Biochemist: The target is an RNase A-like domain-containing protein from Paraburkholderia, possibly just one domain of it: MEHEARTLNGTGGHTLLKHVGKDEAWLRQRLKDEPWIPAATSFKDQRTAERAISEVMMADADRIRLWARSTGMRAPLRITKHVSEDIGYGIVRKTGGLVMGNKVLVVLKGETYNGMPYYVLTAFVDL

The starting nanobody, numbered sequentially along its chain, is: QVKLEESGGGLVQAGGSLRLSCAASERSFSSYNAAWFRQAPGAEREFVAVIRASDGATYYADSVKGRFTISRDNAKVTVYLQMNNLKREDTAVYFCAVFRFPYFIGEADFYDYWGQGTQVTVSS

The predicted pose of the binder on its target:
Amino acid sequence: MEHEARTLNGTGGHTLLKHVGKDEAWLRQRLKDEPWIPAATSFKDQRTAERAISEVMMADADRIRLWARSTGMRAPLRITKHVSEDIGYGIVRKTGGLVMGNKVLVVLKGETYNGMPYYVLTAFVDL
Amino acid sequence: QVKLEESGGGLVQAGGSLRLSCAASERSFSSYNAAWFRQAPGAEREFVAVIRASDGATYYADSVKGRFTISRDNAKVTVYLQMNNLKREDTAVYFCAVFRFPYFIGEADFYDYWGQGTQVTVSS
Repeated sequence: MEHEARTLNGTGGHTLLKHVGKDEAWLRQRLKDEPWIPAATSFKDQRTAERAISEVMMADADRIRLWARSTGMRAPLRITKHVSEDIGYGIVRKTGGLVMGNKVLVVLKGETYNGMPYYVLTAFVDL
Repeated sequence: QVKLEESGGGLVQAGGSLRLSCAASERSFSSYNAAWFRQAPGAEREFVAVIRASDGATYYADSVKGRFTISRDNAKVTVYLQMNNLKREDTAVYFCAVFRFPYFIGEADFYDYWGQGTQVTVSS
């Protein structure tokens, strides 16, 4: 809980700036600006993002601990989980429509931050 | 784990050409997007070019567009960077990197595996 909140406020700035509370016009502009991405997505709001990320981190806590202690920690850890409710929305490039989503992707970077051997590099709704 | 080894760097005159190669240790390489980054002394590592595994689409930094070409040969487990019309500002260590994630292609932190780098020096 405490590490999760600090990560969102401290090291998750990229996540909060690009992936929370964005409207449809912003998402469509992102697809134009970044032609390589398959979708542009947003969490509904910050509280929803924090709850969804916390759920993922708690559900995979043992996997995260094992990864954090391994010599393979150089590569980022990517965790995808379905959660029980819609947590955000996005536009899939191939279909073009705005759709709801309940799948979260969390990316961890294996670098020491605030006494922890890793931090959340980004998180977003995965469509 | 994919190990990457760059080669082909060296000293070249401005306006000249050079071809970099990056050999991968495993055939699973074909499922990875491959990219070149570069780092000049005292600068941050910067994106140069990427080739996408799924469809072979390529993307380039504006500073190299029209001069550099990324390509890959999955049978040889190798990615290439053809560098034409080289300029002094192209002087850097060039790194090969791979990842499977379809987002943030210009951001080094999201790349899974890296080579050791090869030096390119462009002289007047």

Structural biologist: All the structures and binding effects here are computed, not measured.

Biochemist: Does swapping the nanobody's Tyr103 to Phe strengthen binding?

Structural biologist: No, predicted binding weakens sharply. This CDR3 tyrosine lies against the target's Ile37, Pro38 and Phe124, while the mutant cannot be placed reliably. Only a hydroxyl is removed, so it presumably matters, though the contacts don't show why.

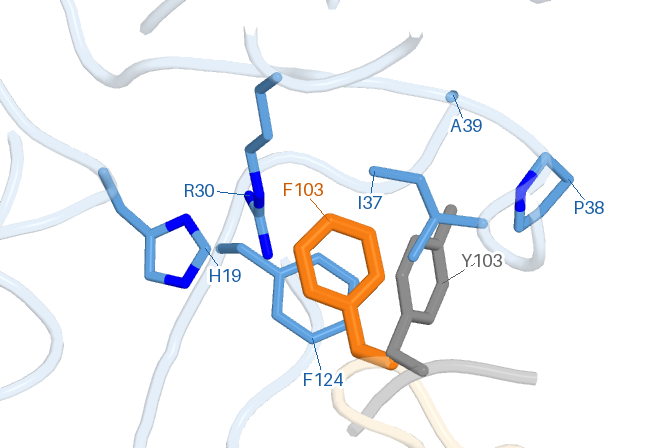
Tyr103 to Phe near target Ile37, Pro38 and Phe124, with the old side chain gray, the new one orange and target residues blue. Here and below, any dashes link polar atoms that lie close in one sampled model; some don't hold up in repeat predictions, and the text doesn't count them.

Biochemist: What does Tyr111 to Phe do to the interaction?

Structural biologist: It loosens it greatly in the prediction. This CDR3 residue only grazes the target's Pro76, yet the mutant has no dependable binding arrangement. The hydroxyl may help shape the loop.

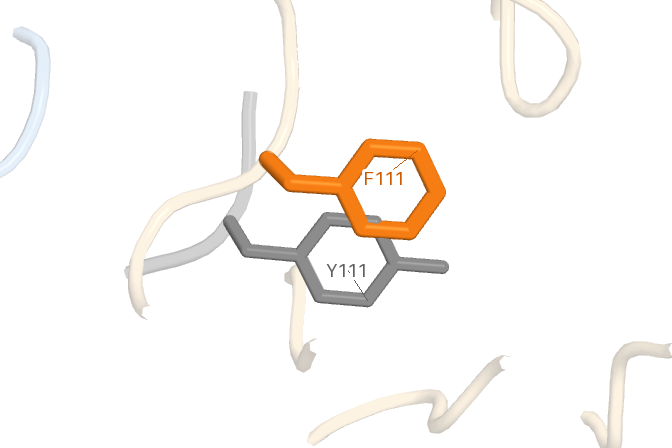
Tyr111 to Phe, with no target residue close enough to draw.

Biochemist: My colleague thinks Ile105 to Pro binds more poorly than the current lead. Does it?

Structural biologist: Yes, it is predicted to. Either residue at this CDR3 position touches the target's Trp36, and the binder's Val50 and Pro102 even gain contacts there. Proline may restrict the backbone unfavorably.

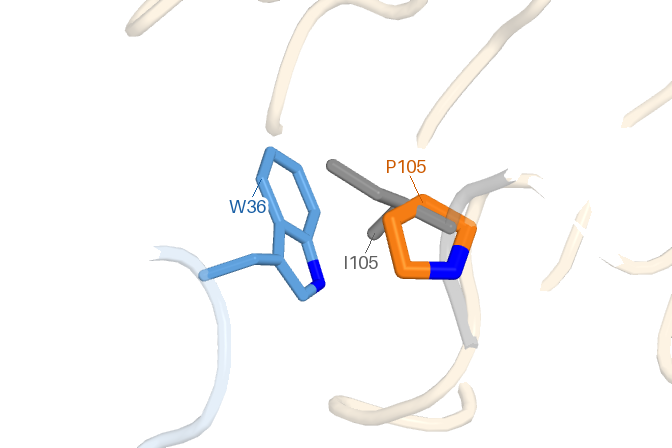
Ile105 to Pro beside target Trp36.

Biochemist: Does Arg52 to Trp, in CDR2, give stronger binding?

Structural biologist: No, computed binding is much weaker. The arginine hydrogen-bonds to the backbone of the target's Trp36, whereas the mutant finds no convincing fit. A rigid indole may be too bulky here.

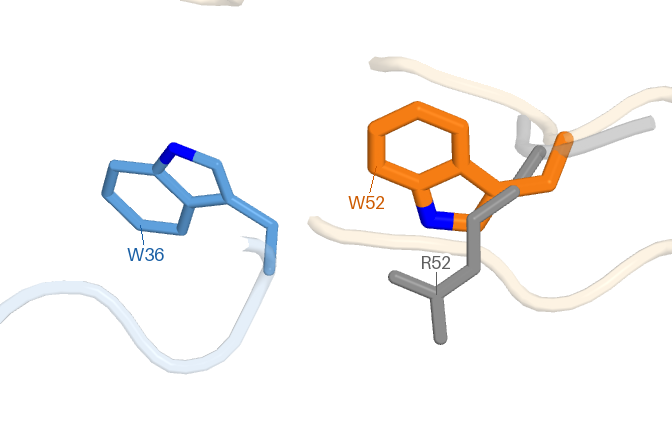
Arg52 to Trp beside target Trp36.

Biochemist: What is the effect of Tyr103 to His?

Structural biologist: The modelled interaction loosens greatly, leaving no trustworthy complex. A smaller, more polar ring probably covers the target's Ile37, Pro38 and Phe124 less well.

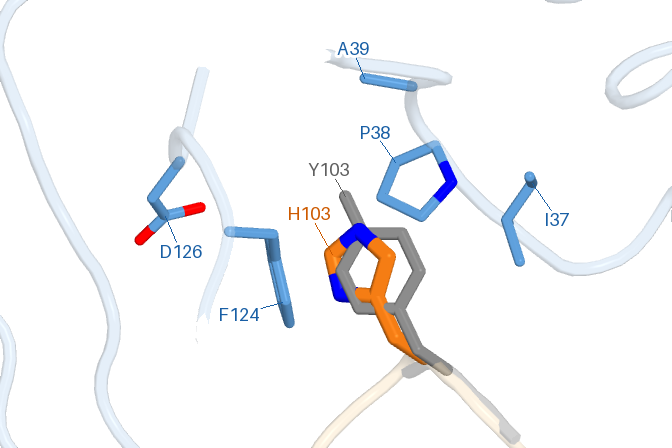
Tyr103 to His near target Ile37, Pro38 and Phe124.

Biochemist: Is Tyr59 to Trp a poorer binder than the current lead?

Structural biologist: No, it is predicted to bind more strongly, and becomes the current lead. Both rings at this CDR2 position rest on the target's Pro35 and Trp36. The broader indole likely buries more of that nonpolar loop surface.

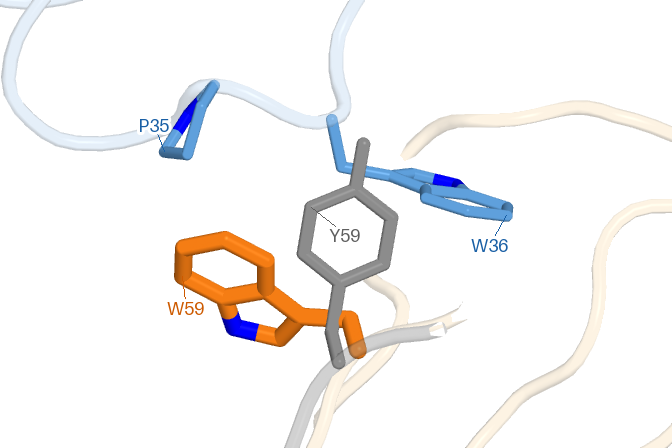
Tyr59 to Trp against target Pro35 and Trp36.

Biochemist: Does Pro102 to Tyr improve on that?

Structural biologist: No, predicted binding weakens, so proline stays. Both residues meet the target's Pro38. Tyrosine gains no new partner, and may cost CDR3 some useful rigidity.

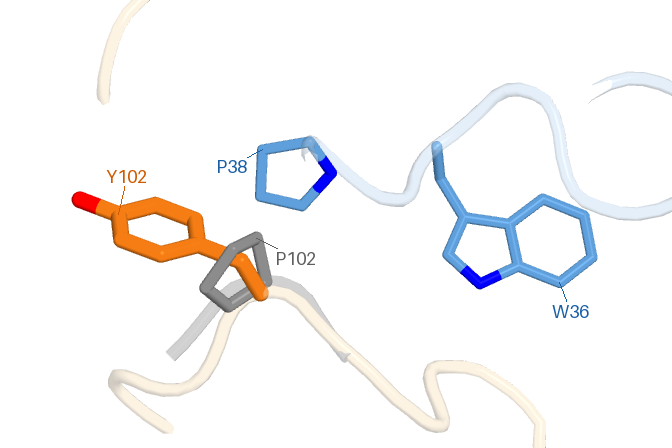
Pro102 to Tyr near target Trp36 and Pro38.

Biochemist: What does Asp112 to Lys do?

Structural biologist: It severely loosens the computed interaction. This CDR3 aspartate forms a salt bridge with the target's Arg78, and the mutant's placement is uncertain. Replacing that attraction with two neighboring positive charges is the likely cause.

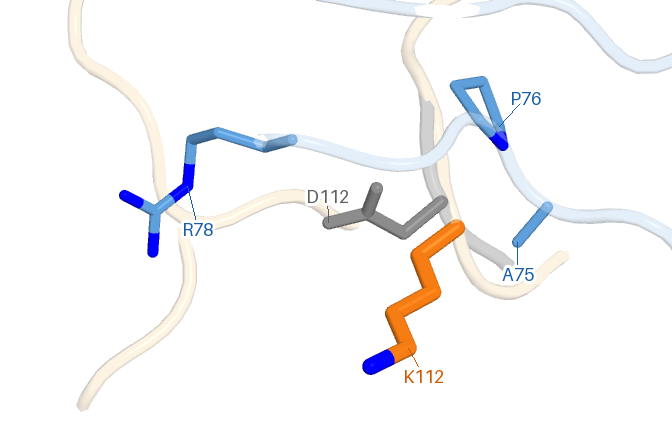
Asp112 to Lys near target Ala75, Pro76 and Arg78.

Biochemist: Would you expect Arg52 to Leu to bind more poorly?

Structural biologist: No, predicted binding is comparable, and the swap is not kept. In the current lead, arginine only brushes the target's Trp36, as does leucine. The binder's Tyr103 gains a hydrogen bond to the backbone of target Ala39. The charge seems dispensable, which fits bulk being tryptophan's problem.

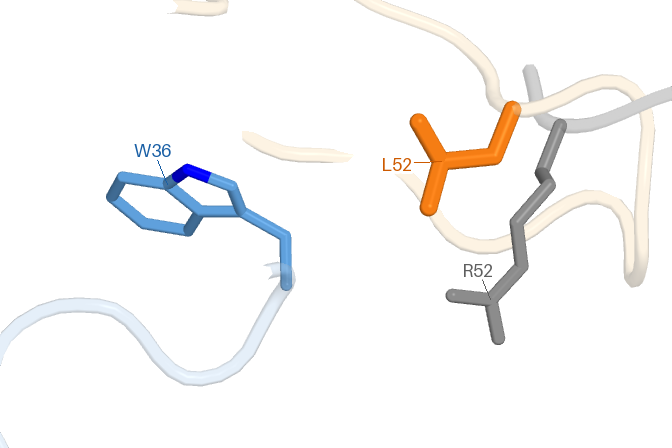
Arg52 to Leu beside target Trp36.

Biochemist: Does Phe104 to Tyr strengthen binding?

Structural biologist: Yes, predicted binding is stronger, and this mutant becomes the current lead. The CDR3 phenylalanine sits against the target's Thr122 and Phe124. Tyrosine keeps Thr122, trades Phe124 for His14 and Lys18, and hydrogen-bonds to His19 and Thr122. Its hydroxyl appears well suited to this polar patch.

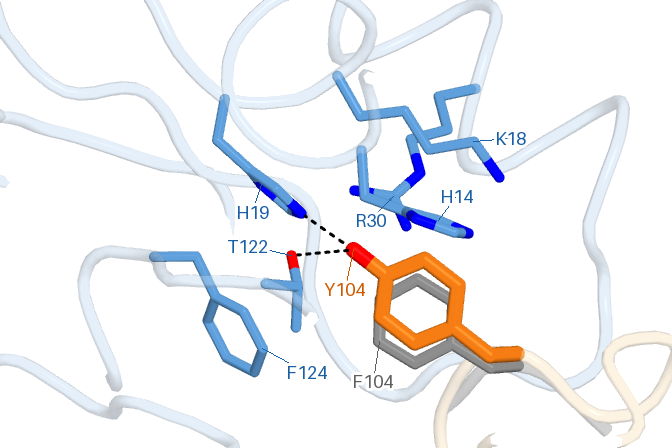
Phe104 to Tyr among target His14, Lys18, His19, Thr122 and Phe124.

Biochemist: How does Tyr113 to Trp affect the interaction?

Structural biologist: Predicted binding holds about level, so tyrosine stays. It has no consistent target contact from this end of CDR3, while tryptophan reaches the target's Ala75. However, the binder's Tyr104 loses target His14 and Lys18, and its Phe110 also loses His14, perhaps cancelling the gain.

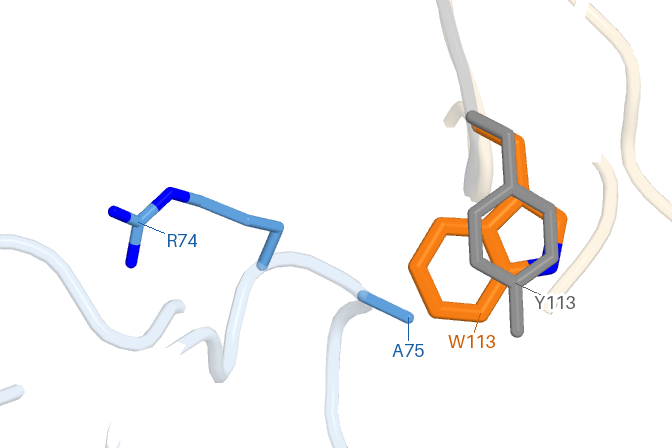
Tyr113 to Trp near target Arg74 and Ala75.

Biochemist: My colleague suspects Phe110 to Leu binds more poorly. Your opinion?

Structural biologist: The prediction agrees, by a wide margin. This CDR3 ring nestles among the target's His14, Val107, Leu121 and Thr122. Leucine keeps Val107 and Leu121 and makes a backbone hydrogen bond to target Arg78, but loses the other two. The binder's Phe101 loses target Val107, and its Tyr103 and Tyr104 shift contacts. Leucine probably underfills the site.

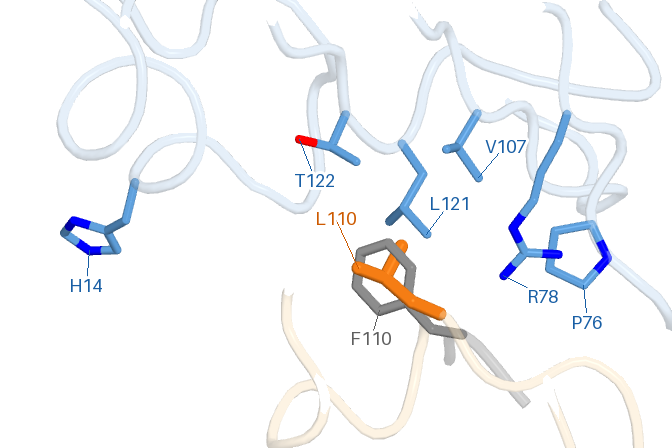
Phe110 to Leu among target His14, Arg78, Val107, Leu121 and Thr122.

Biochemist: Does Phe110 to Met bind more strongly than the current lead?

Structural biologist: No, modelled binding is far weaker. Methionine reaches the target's Val107, Leu121 and Thr122, but not His14. The binder's Phe101 again loses target Val107, and its Tyr104 gains target Phe124 but loses His14 and the Thr122 hydrogen bond. Both swaps suggest that the flat ring also positions its neighbors.

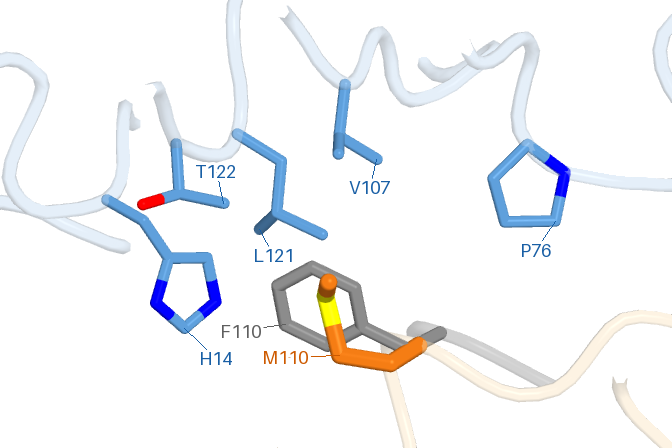
Phe110 to Met among target His14, Val107, Leu121 and Thr122.

Biochemist: What does Tyr103 to Gln do?

Structural biologist: It greatly loosens the predicted interaction. Glutamine keeps the target's Ile37 and Phe124 and hydrogen-bonds to its Arg30 and Ala39 backbone. But contact with Pro38 goes, and the binder's Tyr104 loses target Lys18. Given all three replacements, this position seems to need both tyrosine's ring and its hydroxyl.

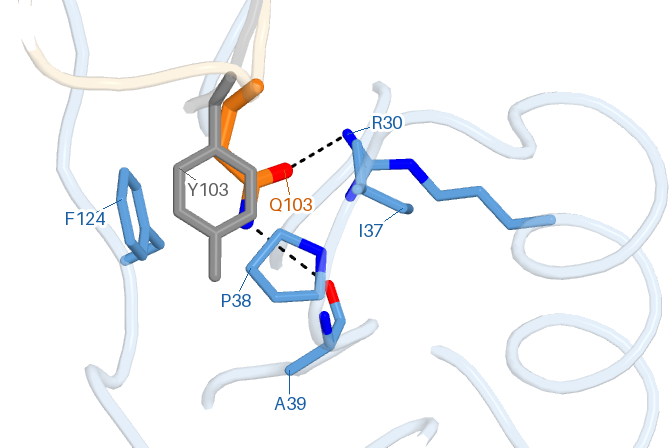
Tyr103 to Gln among target Arg30, Ile37, Pro38, Ala39 and Phe124.

Biochemist: Does Asn33 to Leu, in CDR1, bind more poorly?

Structural biologist: Yes, far more poorly in the prediction. Neither residue touches the target consistently, but the binder's Asp109 loses its salt bridge to target Lys109. Asparagine may support CDR3 indirectly.

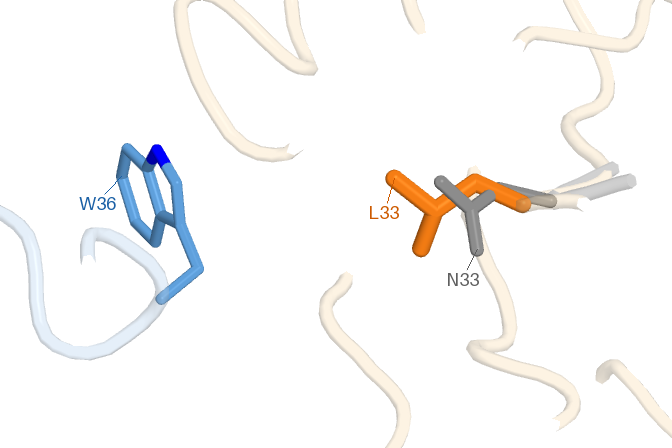
Asn33 to Leu near target Trp36.

Biochemist: Does Phe99 to Leu give stronger binding?

Structural biologist: Yes, computed binding strengthens, and the swap is kept. Phenylalanine at this CDR3 base has no lasting target contact, and leucine just skims the target's Arg78. The binder's Arg100 gains a backbone hydrogen bond to Arg78, although its Tyr104 loses target Lys18. The smaller side chain may let the loop settle closer.

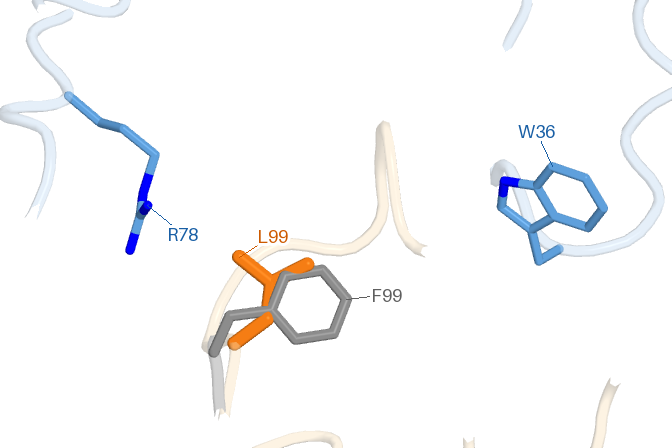
Phe99 to Leu near target Trp36 and Arg78.

Biochemist: Which design is best overall?

Structural biologist: The one combining Tyr59 to Trp, Phe104 to Tyr and Phe99 to Leu. It is predicted to bind far better than the start, with a confidently modelled interface: QVKLEESGGGLVQAGGSLRLSCAASERSFSSYNAAWFRQAPGAEREFVAVIRASDGATWYADSVKGRFTISRDNAKVTVYLQMNNLKREDTAVYFCAVLRFPYYIGEADFYDYWGQGTQVTVSS

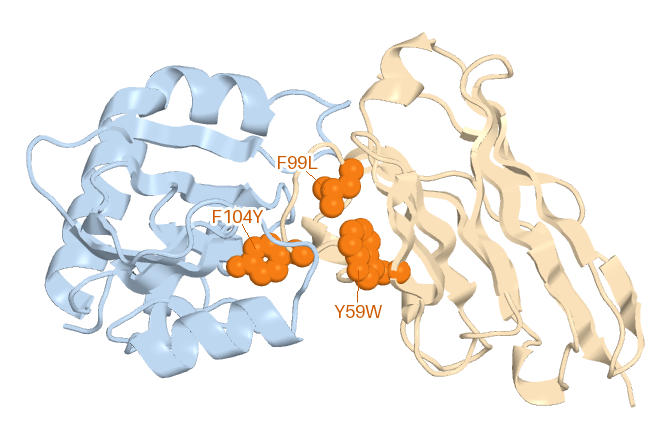
The final complex, with the target pale blue, the binder pale orange and side chains that differ from the start as orange spheres.

Biochemist: So what does this target want from a binder?

Structural biologist: The predictions favor ring-rich contacts, mostly from CDR3. The target's loop from Pro35 to Pro38 is covered by the binder's Trp59, Pro102, Tyr103 and Ile105. Its strand surface around Val107, Leu121 and Phe124 takes the binder's Phe101 and Phe110, while the binder's Tyr104 offers a hydroxyl to target His19 and Thr122. The binder's acidic Asp109 and Asp112 pair with target Lys109 and Arg78, respectively.

Behind that surface, the predictions favor Leu99, Asn33 and Tyr111 in the binder, although these hardly touch the target. They argue against tryptophan at binder position 52, tyrosine at 102, proline at 105, a positive charge at 112, and giving up either Tyr103 or the ring of Phe110.